Biochemist: A phenylalanine sits on a helix of our target, a bacterial anti-sigma factor antagonist, near a proline-bearing loop. A nanobody faces that site.

The target is MSTQLSIAFGESPDPAVKVVTLTGEMDEISLETLKNQMDPVLNDSAIKAVIFDLQNLSFINSKGIGYLVAVHTHLAKDHRKLLLARAQEAVMDVISLVGLTSIIPHFESPEKAFQGAL

The starting nanobody is QVQLQESGGGLVQAGGSLRLSCAASGITISSNNNAWYRQTPGKQRERIAIIFKDGIIHYVDSVKGRFTISRDDAKNTMYLQMNSLIPEDTAVYYCNLIRWRGGKWETFWGRGTQVTVSS

Predicted structure:
């Protein structure tokens, strides 16, 4: 199985802002692990914003996009934010084609995404 | 070696004003993001104001319109002007500097200065 996704939880300067680094490929095969690891973060009301750092994400398909929308929708119910950072060209092309950045903002760096989370 | 030193805290009557200063050494304030936090006993530190290196400023609602963050690049110093103080503003105030470097966040804190607002 060539589809692997590594999930790393990083620190940000604010405990209410969680940085999650995604490495590999985001599709229906890898998503179950991601959903399971994200559930505690998404259900923690002290976390007001989540930044997915996509620098090392090489691939995303329609199932991966659907998950990003689901996370956004879940967080938005409590006025919490999902933000994206550093998508590579291939991933950014998919994100742009489906118009995702009109509802989930994308930033050139985690530093800019942190600014957007506030 | 990075050091941040707050000054300007003290006792003030409700409705009064104070100006906090944070002098930095070993790092340039204007090239980084700079913030003020406060903490009351038994509560987590709360970021109340931040000035980003591009000059964009954000305040929490509880201080917006009363507090002003600023910096003086020539003195490498950040300020917090606090007007219309209320007893709920009583806290230890910390200056904070946040730097994204080498793929990592670096966070620097001052030692804090006490602000006490009496009724």
């Amino acid at each position: 199985m060539s589809t692997q996704l590594s999930i790393a939880f990083g620190e940000s300067p604010d405990p209410a802002v969680k940085v999650v680094t995604l490495t590999g490929e985001m599709d229906e095969i890898s998503l179950e692990t991601l959903k399971n690891q994200m559930d505690p973060v998404l259900n923690d009301s002290a976390i007001k914003a989540v930044i997915f750092d996509l620098q090392n994400l090489s691939f995303i398909n329609s199932k991966g996009i659907g998950y990003l929308v689901a996370v956004h929708t879940h967080l938005a119910k409590d006025h919490r934010k999902l933000l994206l950072a550093r998508a590579q060209e291939a991933v950014m092309d998919v994100i742009s084609l489906v118009g995702l950045t009109s509802i989930i903002p994308h930033f050139e760096s985690p530093e800019k995404a942190f600014q957007g989370a506030l | 070696q990075v050091q941040l030193q707050e000054s300007g805290g003290g006792l003030v009557q409700a409705g009064g004003s104070l100006r906090l200063s944070c002098a930095a050494s070993g790092i340039t304030i204007s090239s980084n993001n700079n913030a003020w936090y406060r903490q009351t006993p038994g509560k987590q530190r709360e970021r109340i104001a931040i000035i980003f290196k591009d000059g964009i400023i954000h305040y929490v609602d509880s201080v917006k319109g009363r507090f002003t963050i600023s910096r003086d690049d020539a003195k490498n110093t950040m300020y917090l002007q606090m007007n219309s103080l209320i007893p709920e503003d009583t806290a230890v105030y910390y200056c904070n500097l946040i730097r994204w470097r080498g793929g990592k966040w670096e966070t620097f804190w001052g030692r804090g200065t006490q602000v006490t607002v009496s009724s």

Structural biologist: Numbering each chain sequentially, that is target F114, with P110, E111 and Q115 as helical neighbors and P13, D14 and L118 in loops. Every structure and effect here is computed, with no experimental confirmation.

Biochemist: Take N33->H + I98->L. Binder N33, in CDR1, hydrogen-bonds to target E111, and I98, in CDR3, rests on P13. Help, hindrance or neither?

Structural biologist: A predicted help, so this becomes the template, our best design so far. H33 keeps the bond and also packs against E111, L98 reaches both P13 and F114, and binder Y37 gains a hydrogen bond to D14. A fuller fit may explain it, though neither change is isolated.

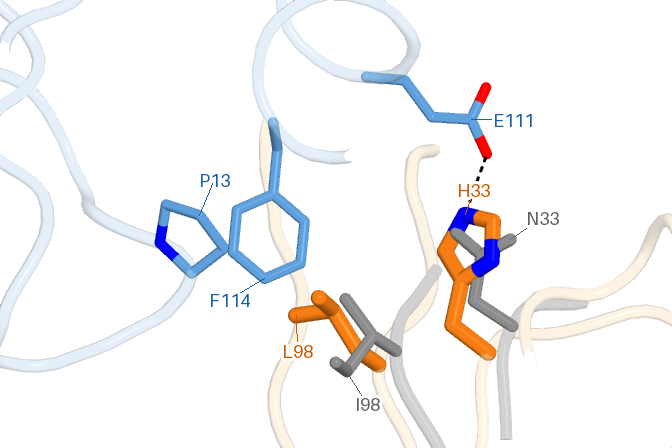
N33->H + I98->L beside target P13, E111 and F114, with old side chains gray, new ones orange and target residues blue. Only one of the repeated predictions is pictured each time, with dashes for its possible hydrogen bonds; the discussion ignores those that don't recur across predictions.

Biochemist: L98 now touches P13 and F114. Is predicted binding lower or higher after L98->D?

Structural biologist: Far lower, with no reliable pose. Burying a carboxylate against two nonpolar rings is probably too costly.

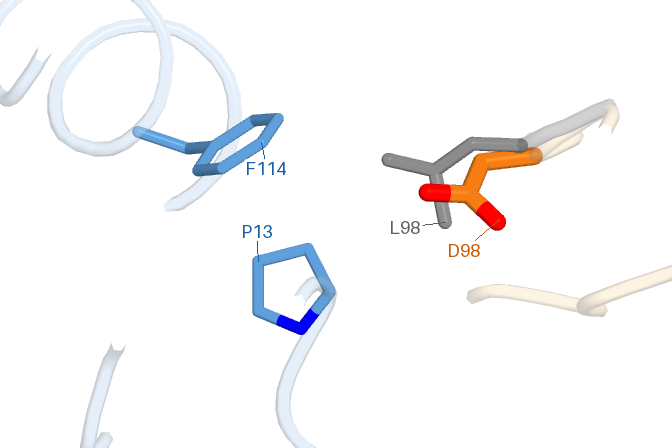
L98->D laid onto the earlier design's pose, near target P13 and F114.

Biochemist: In CDR2, F52 lies against target F114, Q115 and L118. Does F52->H make a weaker binder?

Structural biologist: Yes, weaker in the prediction. H52 keeps F114 and Q115 but loses L118, despite extra packing from binder H33 and K53. The smaller, polar ring likely covers this greasy patch less well.

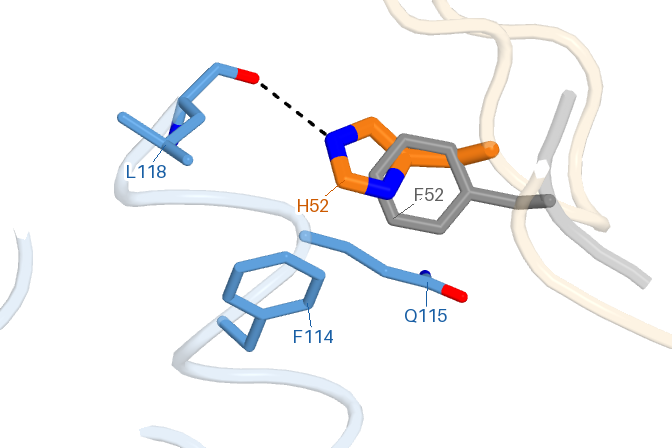
F52->H with target F114, Q115 and L118.

Biochemist: D54, also in CDR2, hydrogen-bonds to target Q115. Should the D54->L mutant bind less or more avidly than the template?

Structural biologist: Less avidly, as modelled. Leucine cannot make that bond and finds no lasting contact to replace it.

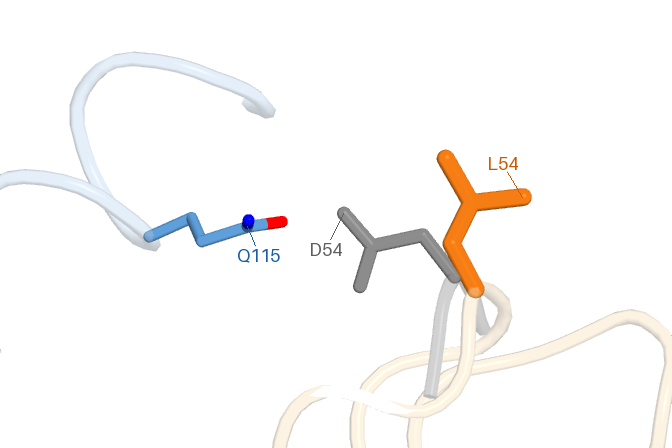
D54->L with target Q115.

Biochemist: And your verdict on D54->S, at that same Q115 contact?

Structural biologist: Neither help nor hindrance, by prediction, so D54 stays. Serine keeps the bond, although binder Y37 loses its own to D14. Polarity seems to matter more here than charge.

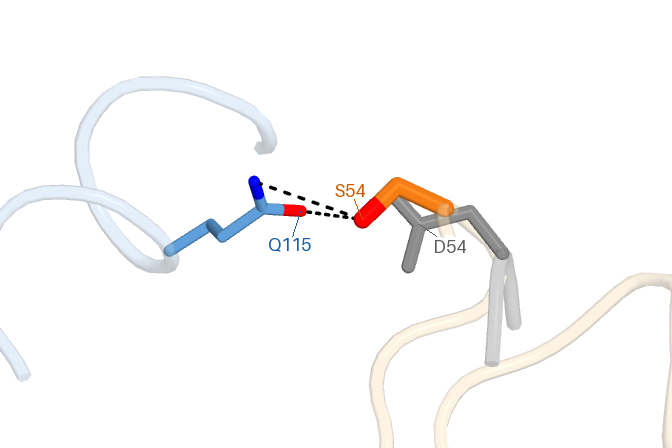
D54->S with target Q115.

Biochemist: H58 in CDR2 leans on target L118. Does H58->K lower or raise the computed binding?

Structural biologist: It raises it, and K58 joins the template. The lysine only grazes L118, so the contacts don't explain the gain.

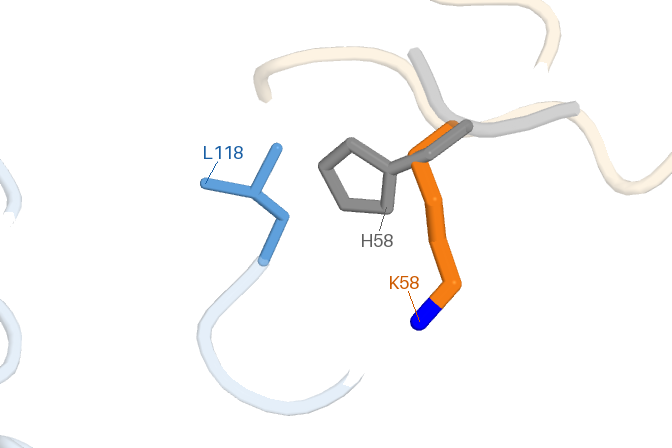
H58->K with target L118.

Biochemist: Is D54->S + W100->Q a weaker binder? D54 bonds to Q115, and W100, in CDR3, covers target P110 and E111.

Structural biologist: Yes, predicted to be far weaker, without a dependable pose. Serine was tolerated on the earlier template, so I suspect the lost tryptophan surface, but glutamine isn't tested alone.

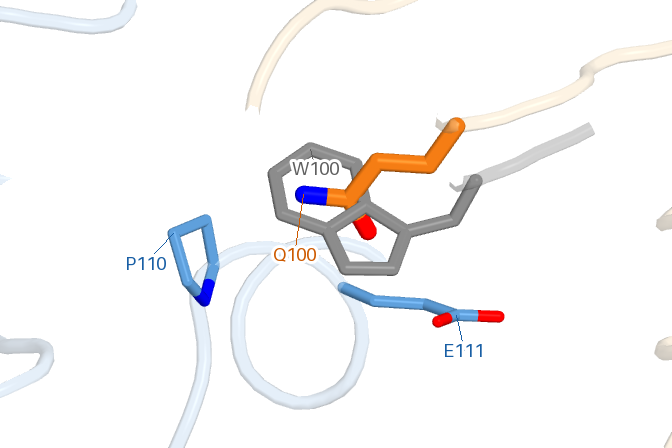
W100->Q with target P110 and E111.

Biochemist: W105 in CDR3 contacts target P13, E111 and F114. Less or more avid with W105->F?

Structural biologist: More avid in the model, and we carry it forward. F105 touches P13, V19, P110 and E111. Binder I50 now reaches F114 and W100 reaches R86, while Y37 trades a bond to the P13 backbone for packing on P15. The smaller ring may seat better and let its neighbors settle.

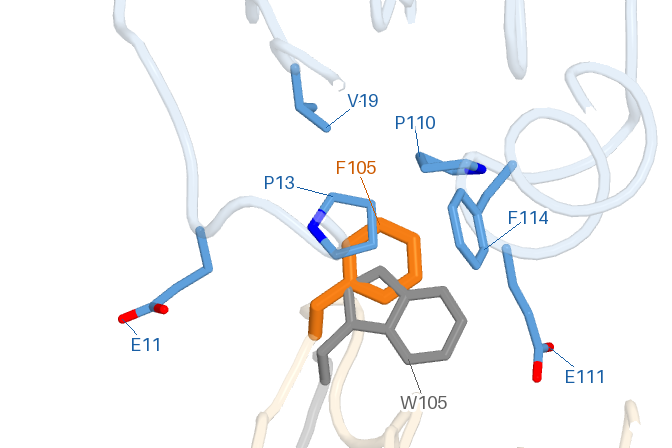
W105->F with target P13, V19, P110, E111 and F114.

Biochemist: What is your verdict on H33->E + F105->L? H33 bonds to E111, and F105 spans P13, V19, P110 and E111.

Structural biologist: A large predicted hindrance. E33 puts a negative charge beside target E111, L105 retains only P13, and binder Y37 loses its bond to D14. Repulsion and poorer packing could both contribute.

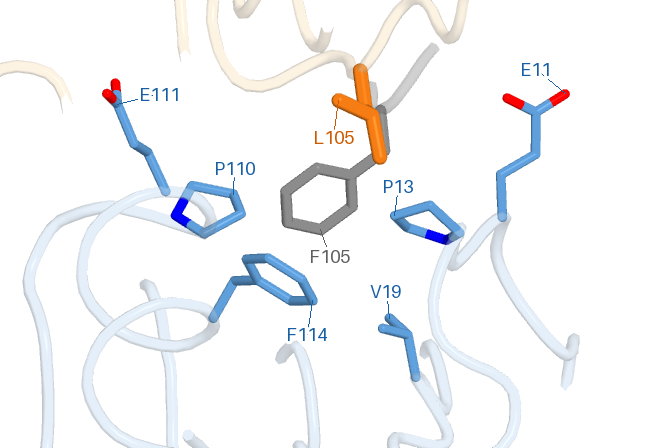
F105->L with target P13, V19, P110 and E111.

Biochemist: With F105->L alone, replacing that same ring, is binding lower or higher?

Structural biologist: Computed binding is lower, though less drastically. Leucine again holds only P13, apparently unable to span the hollow. The pair's steeper fall suggests that E33 does harm of its own.

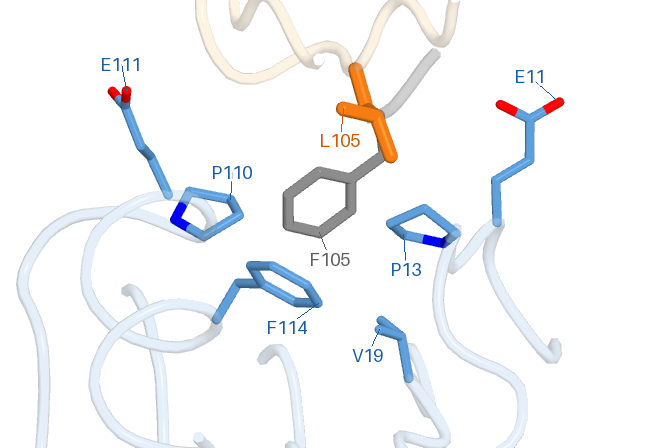
F105->L alone, with target P13, V19, P110 and E111.

Biochemist: G103 in CDR3 just brushes target R86. Does G103->W weaken the binder?

Structural biologist: Yes, in the prediction. W103 packs against R86, S109 and P110, but binder I50 and F52 both lose F114, and K58 nears the like-charged target K81. Bulk at the edge may pull the binder off its central contacts.

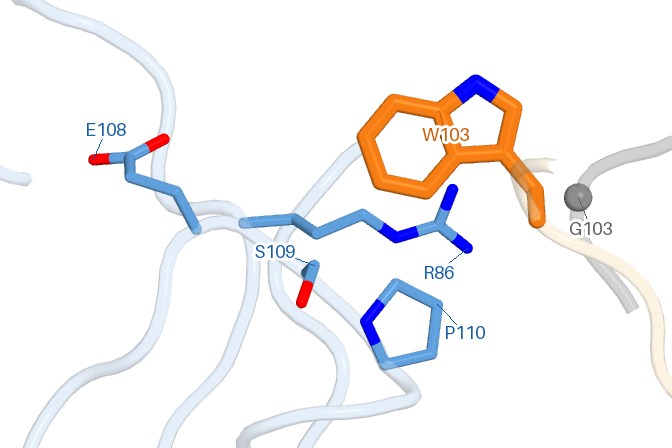
G103->W with target R86, S109 and P110.

Biochemist: I56 in CDR2 hardly meets target Q115. Would I56->A bind less or more avidly?

Structural biologist: About equally, as computed, so I56 stays. Alanine is just as marginal, and binder K58 settling onto L118 brings no clear benefit.

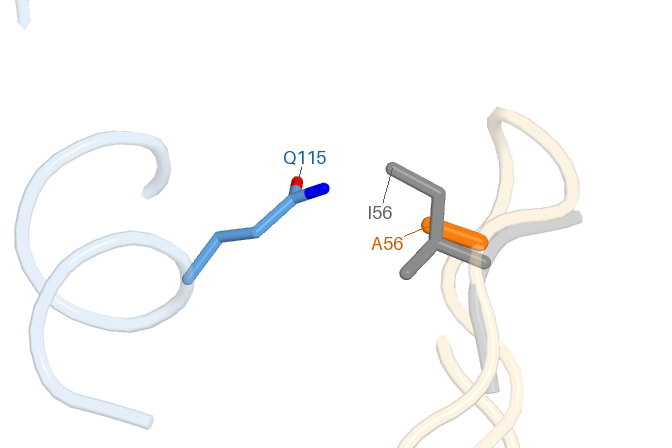
I56->A with target Q115.

Biochemist: How about I50->W + L98->Y: help, hindrance or neither? I50, in CDR2, sits on F114 and L118, and L98 on P13 and F114.

Structural biologist: A severe hindrance, the model says. Y98 keeps both partners, but W50 holds only L118, and binder F52 loses F114 while F105 picks it up. Two larger rings may crowd the center, though I can't apportion the blame.

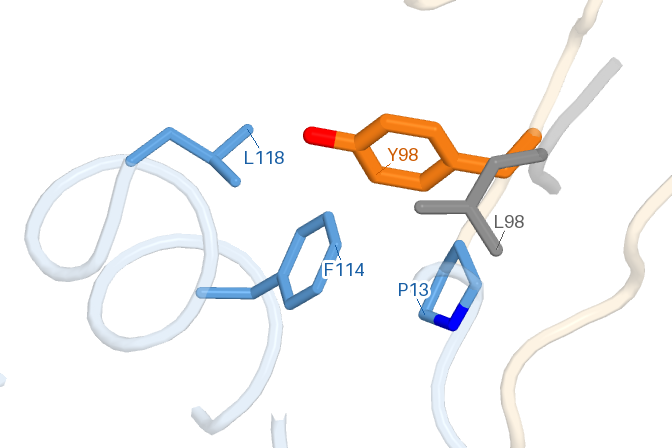
L98->Y with target P13, F114 and L118.

Biochemist: W100 now rests on target R86, P110 and E111. Lower or higher binding with W100->K?

Structural biologist: Predicted binding is much lower, and no convincing pose emerges. Lysine might pair with E111, but it would also face R86 and lacks a flat surface for P110. As with glutamine, the missing ring is the likely problem.

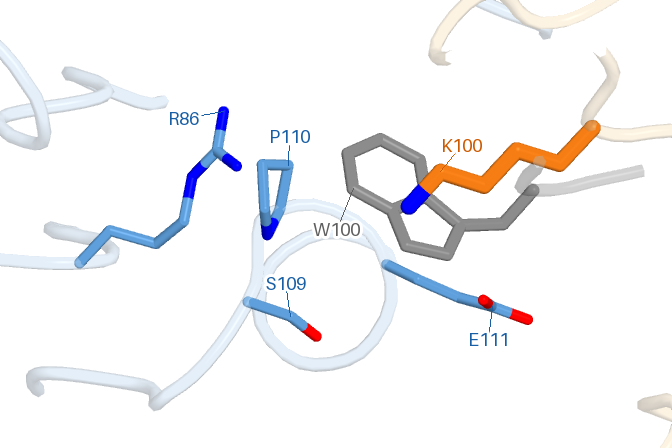
W100->K with target R86, P110 and E111.

Biochemist: Back to G103 and its glancing contact with R86. Is G103->D weaker?

Structural biologist: Not weaker, just equivalent in the model, and glycine stays. The backbone of binder G102 gains a hydrogen bond to R86, but the aspartate itself scarcely engages the arginine.

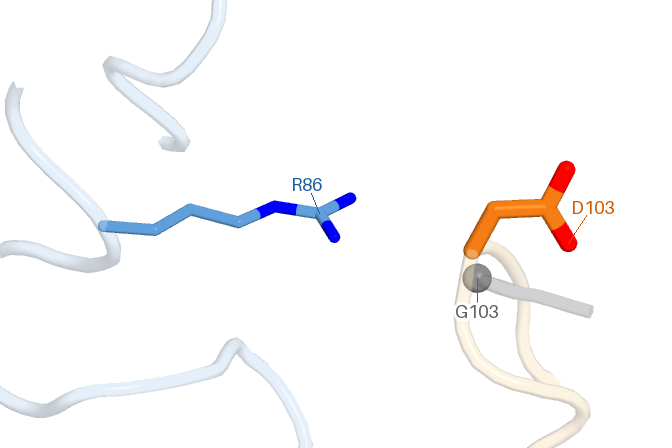
G103->D with target R86.

Biochemist: D54->E lengthens the side chain bonded to Q115. Less or more avid?

Structural biologist: Equally avid, by prediction, so we keep D54. E54 exchanges that bond for a salt bridge to target K112, seemingly an even trade.

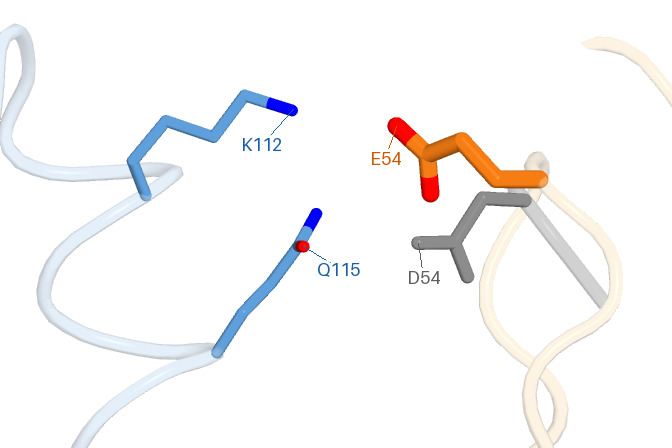
D54->E with target K112 and Q115.

Biochemist: Your verdict on F105->I, where the ring touches P13, V19, P110 and E111?

Structural biologist: A predicted hindrance. I105 contacts only E11 and P13, while binder W100 leaves R86 and picks up P13 and F114. Like leucine, isoleucine is hydrophobic but probably the wrong shape to reach across to the helix.

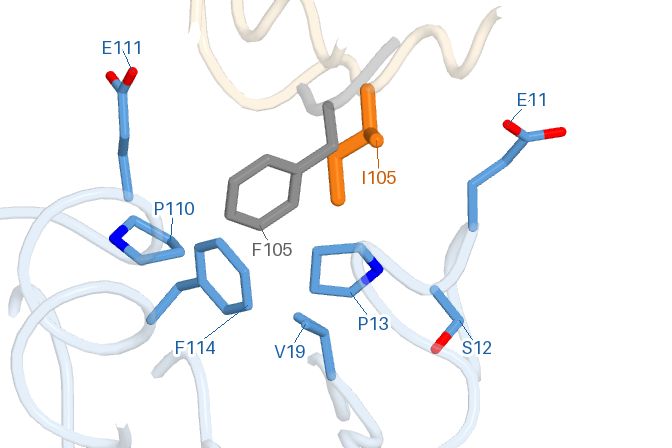
F105->I with target E11, P13, V19, P110 and E111.

Biochemist: I56 sits at the fringe of Q115. Is binding lower or higher after I56->V?

Structural biologist: Neither; the prediction is essentially the same, and I56 remains. Valine also only skims Q115, so this position appears to contribute little.

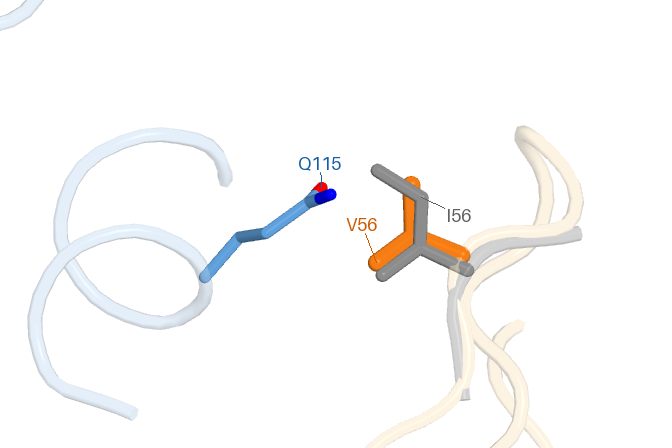
I56->V with target Q115.

Biochemist: Does I50->N, replacing the side chain against F114 and L118, make a weaker binder?

Structural biologist: Yes, weaker as modelled. N50 loses F114 and hardly reaches L118, and binder F52 also slips off F114. A new hydrogen bond from the binder's T107 backbone to target E11 doesn't compensate. A polar amide likely suits this nonpolar patch poorly.

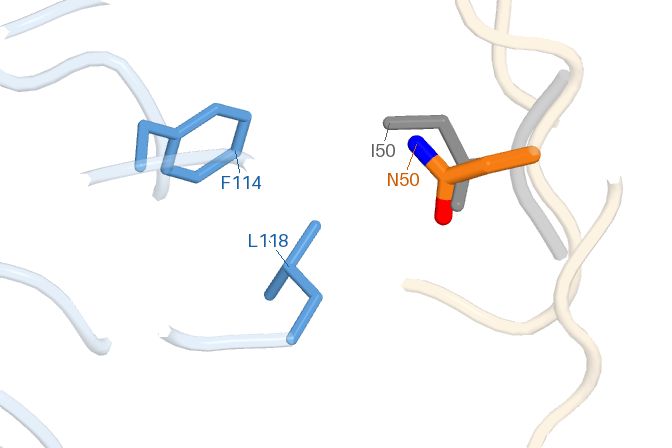
I50->N with target F114 and L118.

Biochemist: Which design comes out best overall?

Structural biologist: The one carrying N33->H + H58->K + I98->L + W105->F. Its predicted binding is far better than the start's, and its modelled interface is confident.

Its sequence is QVQLQESGGGLVQAGGSLRLSCAASGITISSNHNAWYRQTPGKQRERIAIIFKDGIIKYVDSVKGRFTISRDDAKNTMYLQMNSLIPEDTAVYYCNLLRWRGGKFETFWGRGTQVTVSS

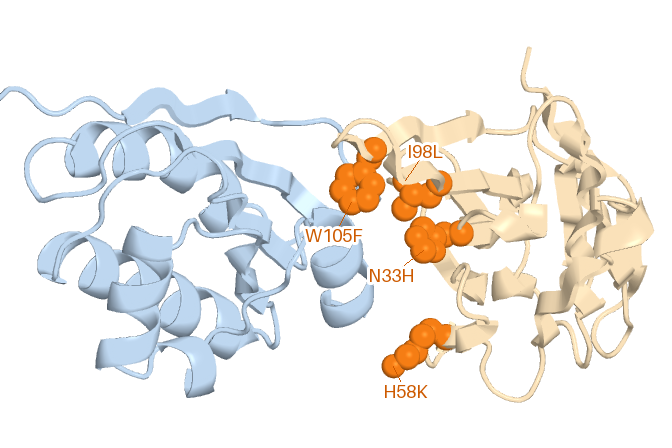
The final complex, with the target pale blue, the binder pale orange and side chains that differ from the start as orange spheres.

Biochemist: So what does this target want from a binder?

Structural biologist: The predictions favor well-fitted hydrophobic cover over target P13, P110, F114 and L118. On the binder, that means isoleucine at 50, phenylalanine at 52, leucine at 98, tryptophan at 100 and phenylalanine at 105, where it beats both tryptophan and the aliphatic alternatives.

Around that core they favor polar partners: H33 for target E111, and aspartate, serine or glutamate at 54 for Q115 or K112. Binder K53 pairs with E111, and framework Y37 and R47 engage D14, though none of those three is varied. Lysine is preferred to histidine at 58 for unclear reasons, and 56 tolerates smaller side chains.

They argue against polar or charged replacements in the core, an acid facing E111, leucine at 54, and added bulk at 103 or at 50 and 98 together, which appears to disturb the packing around F114.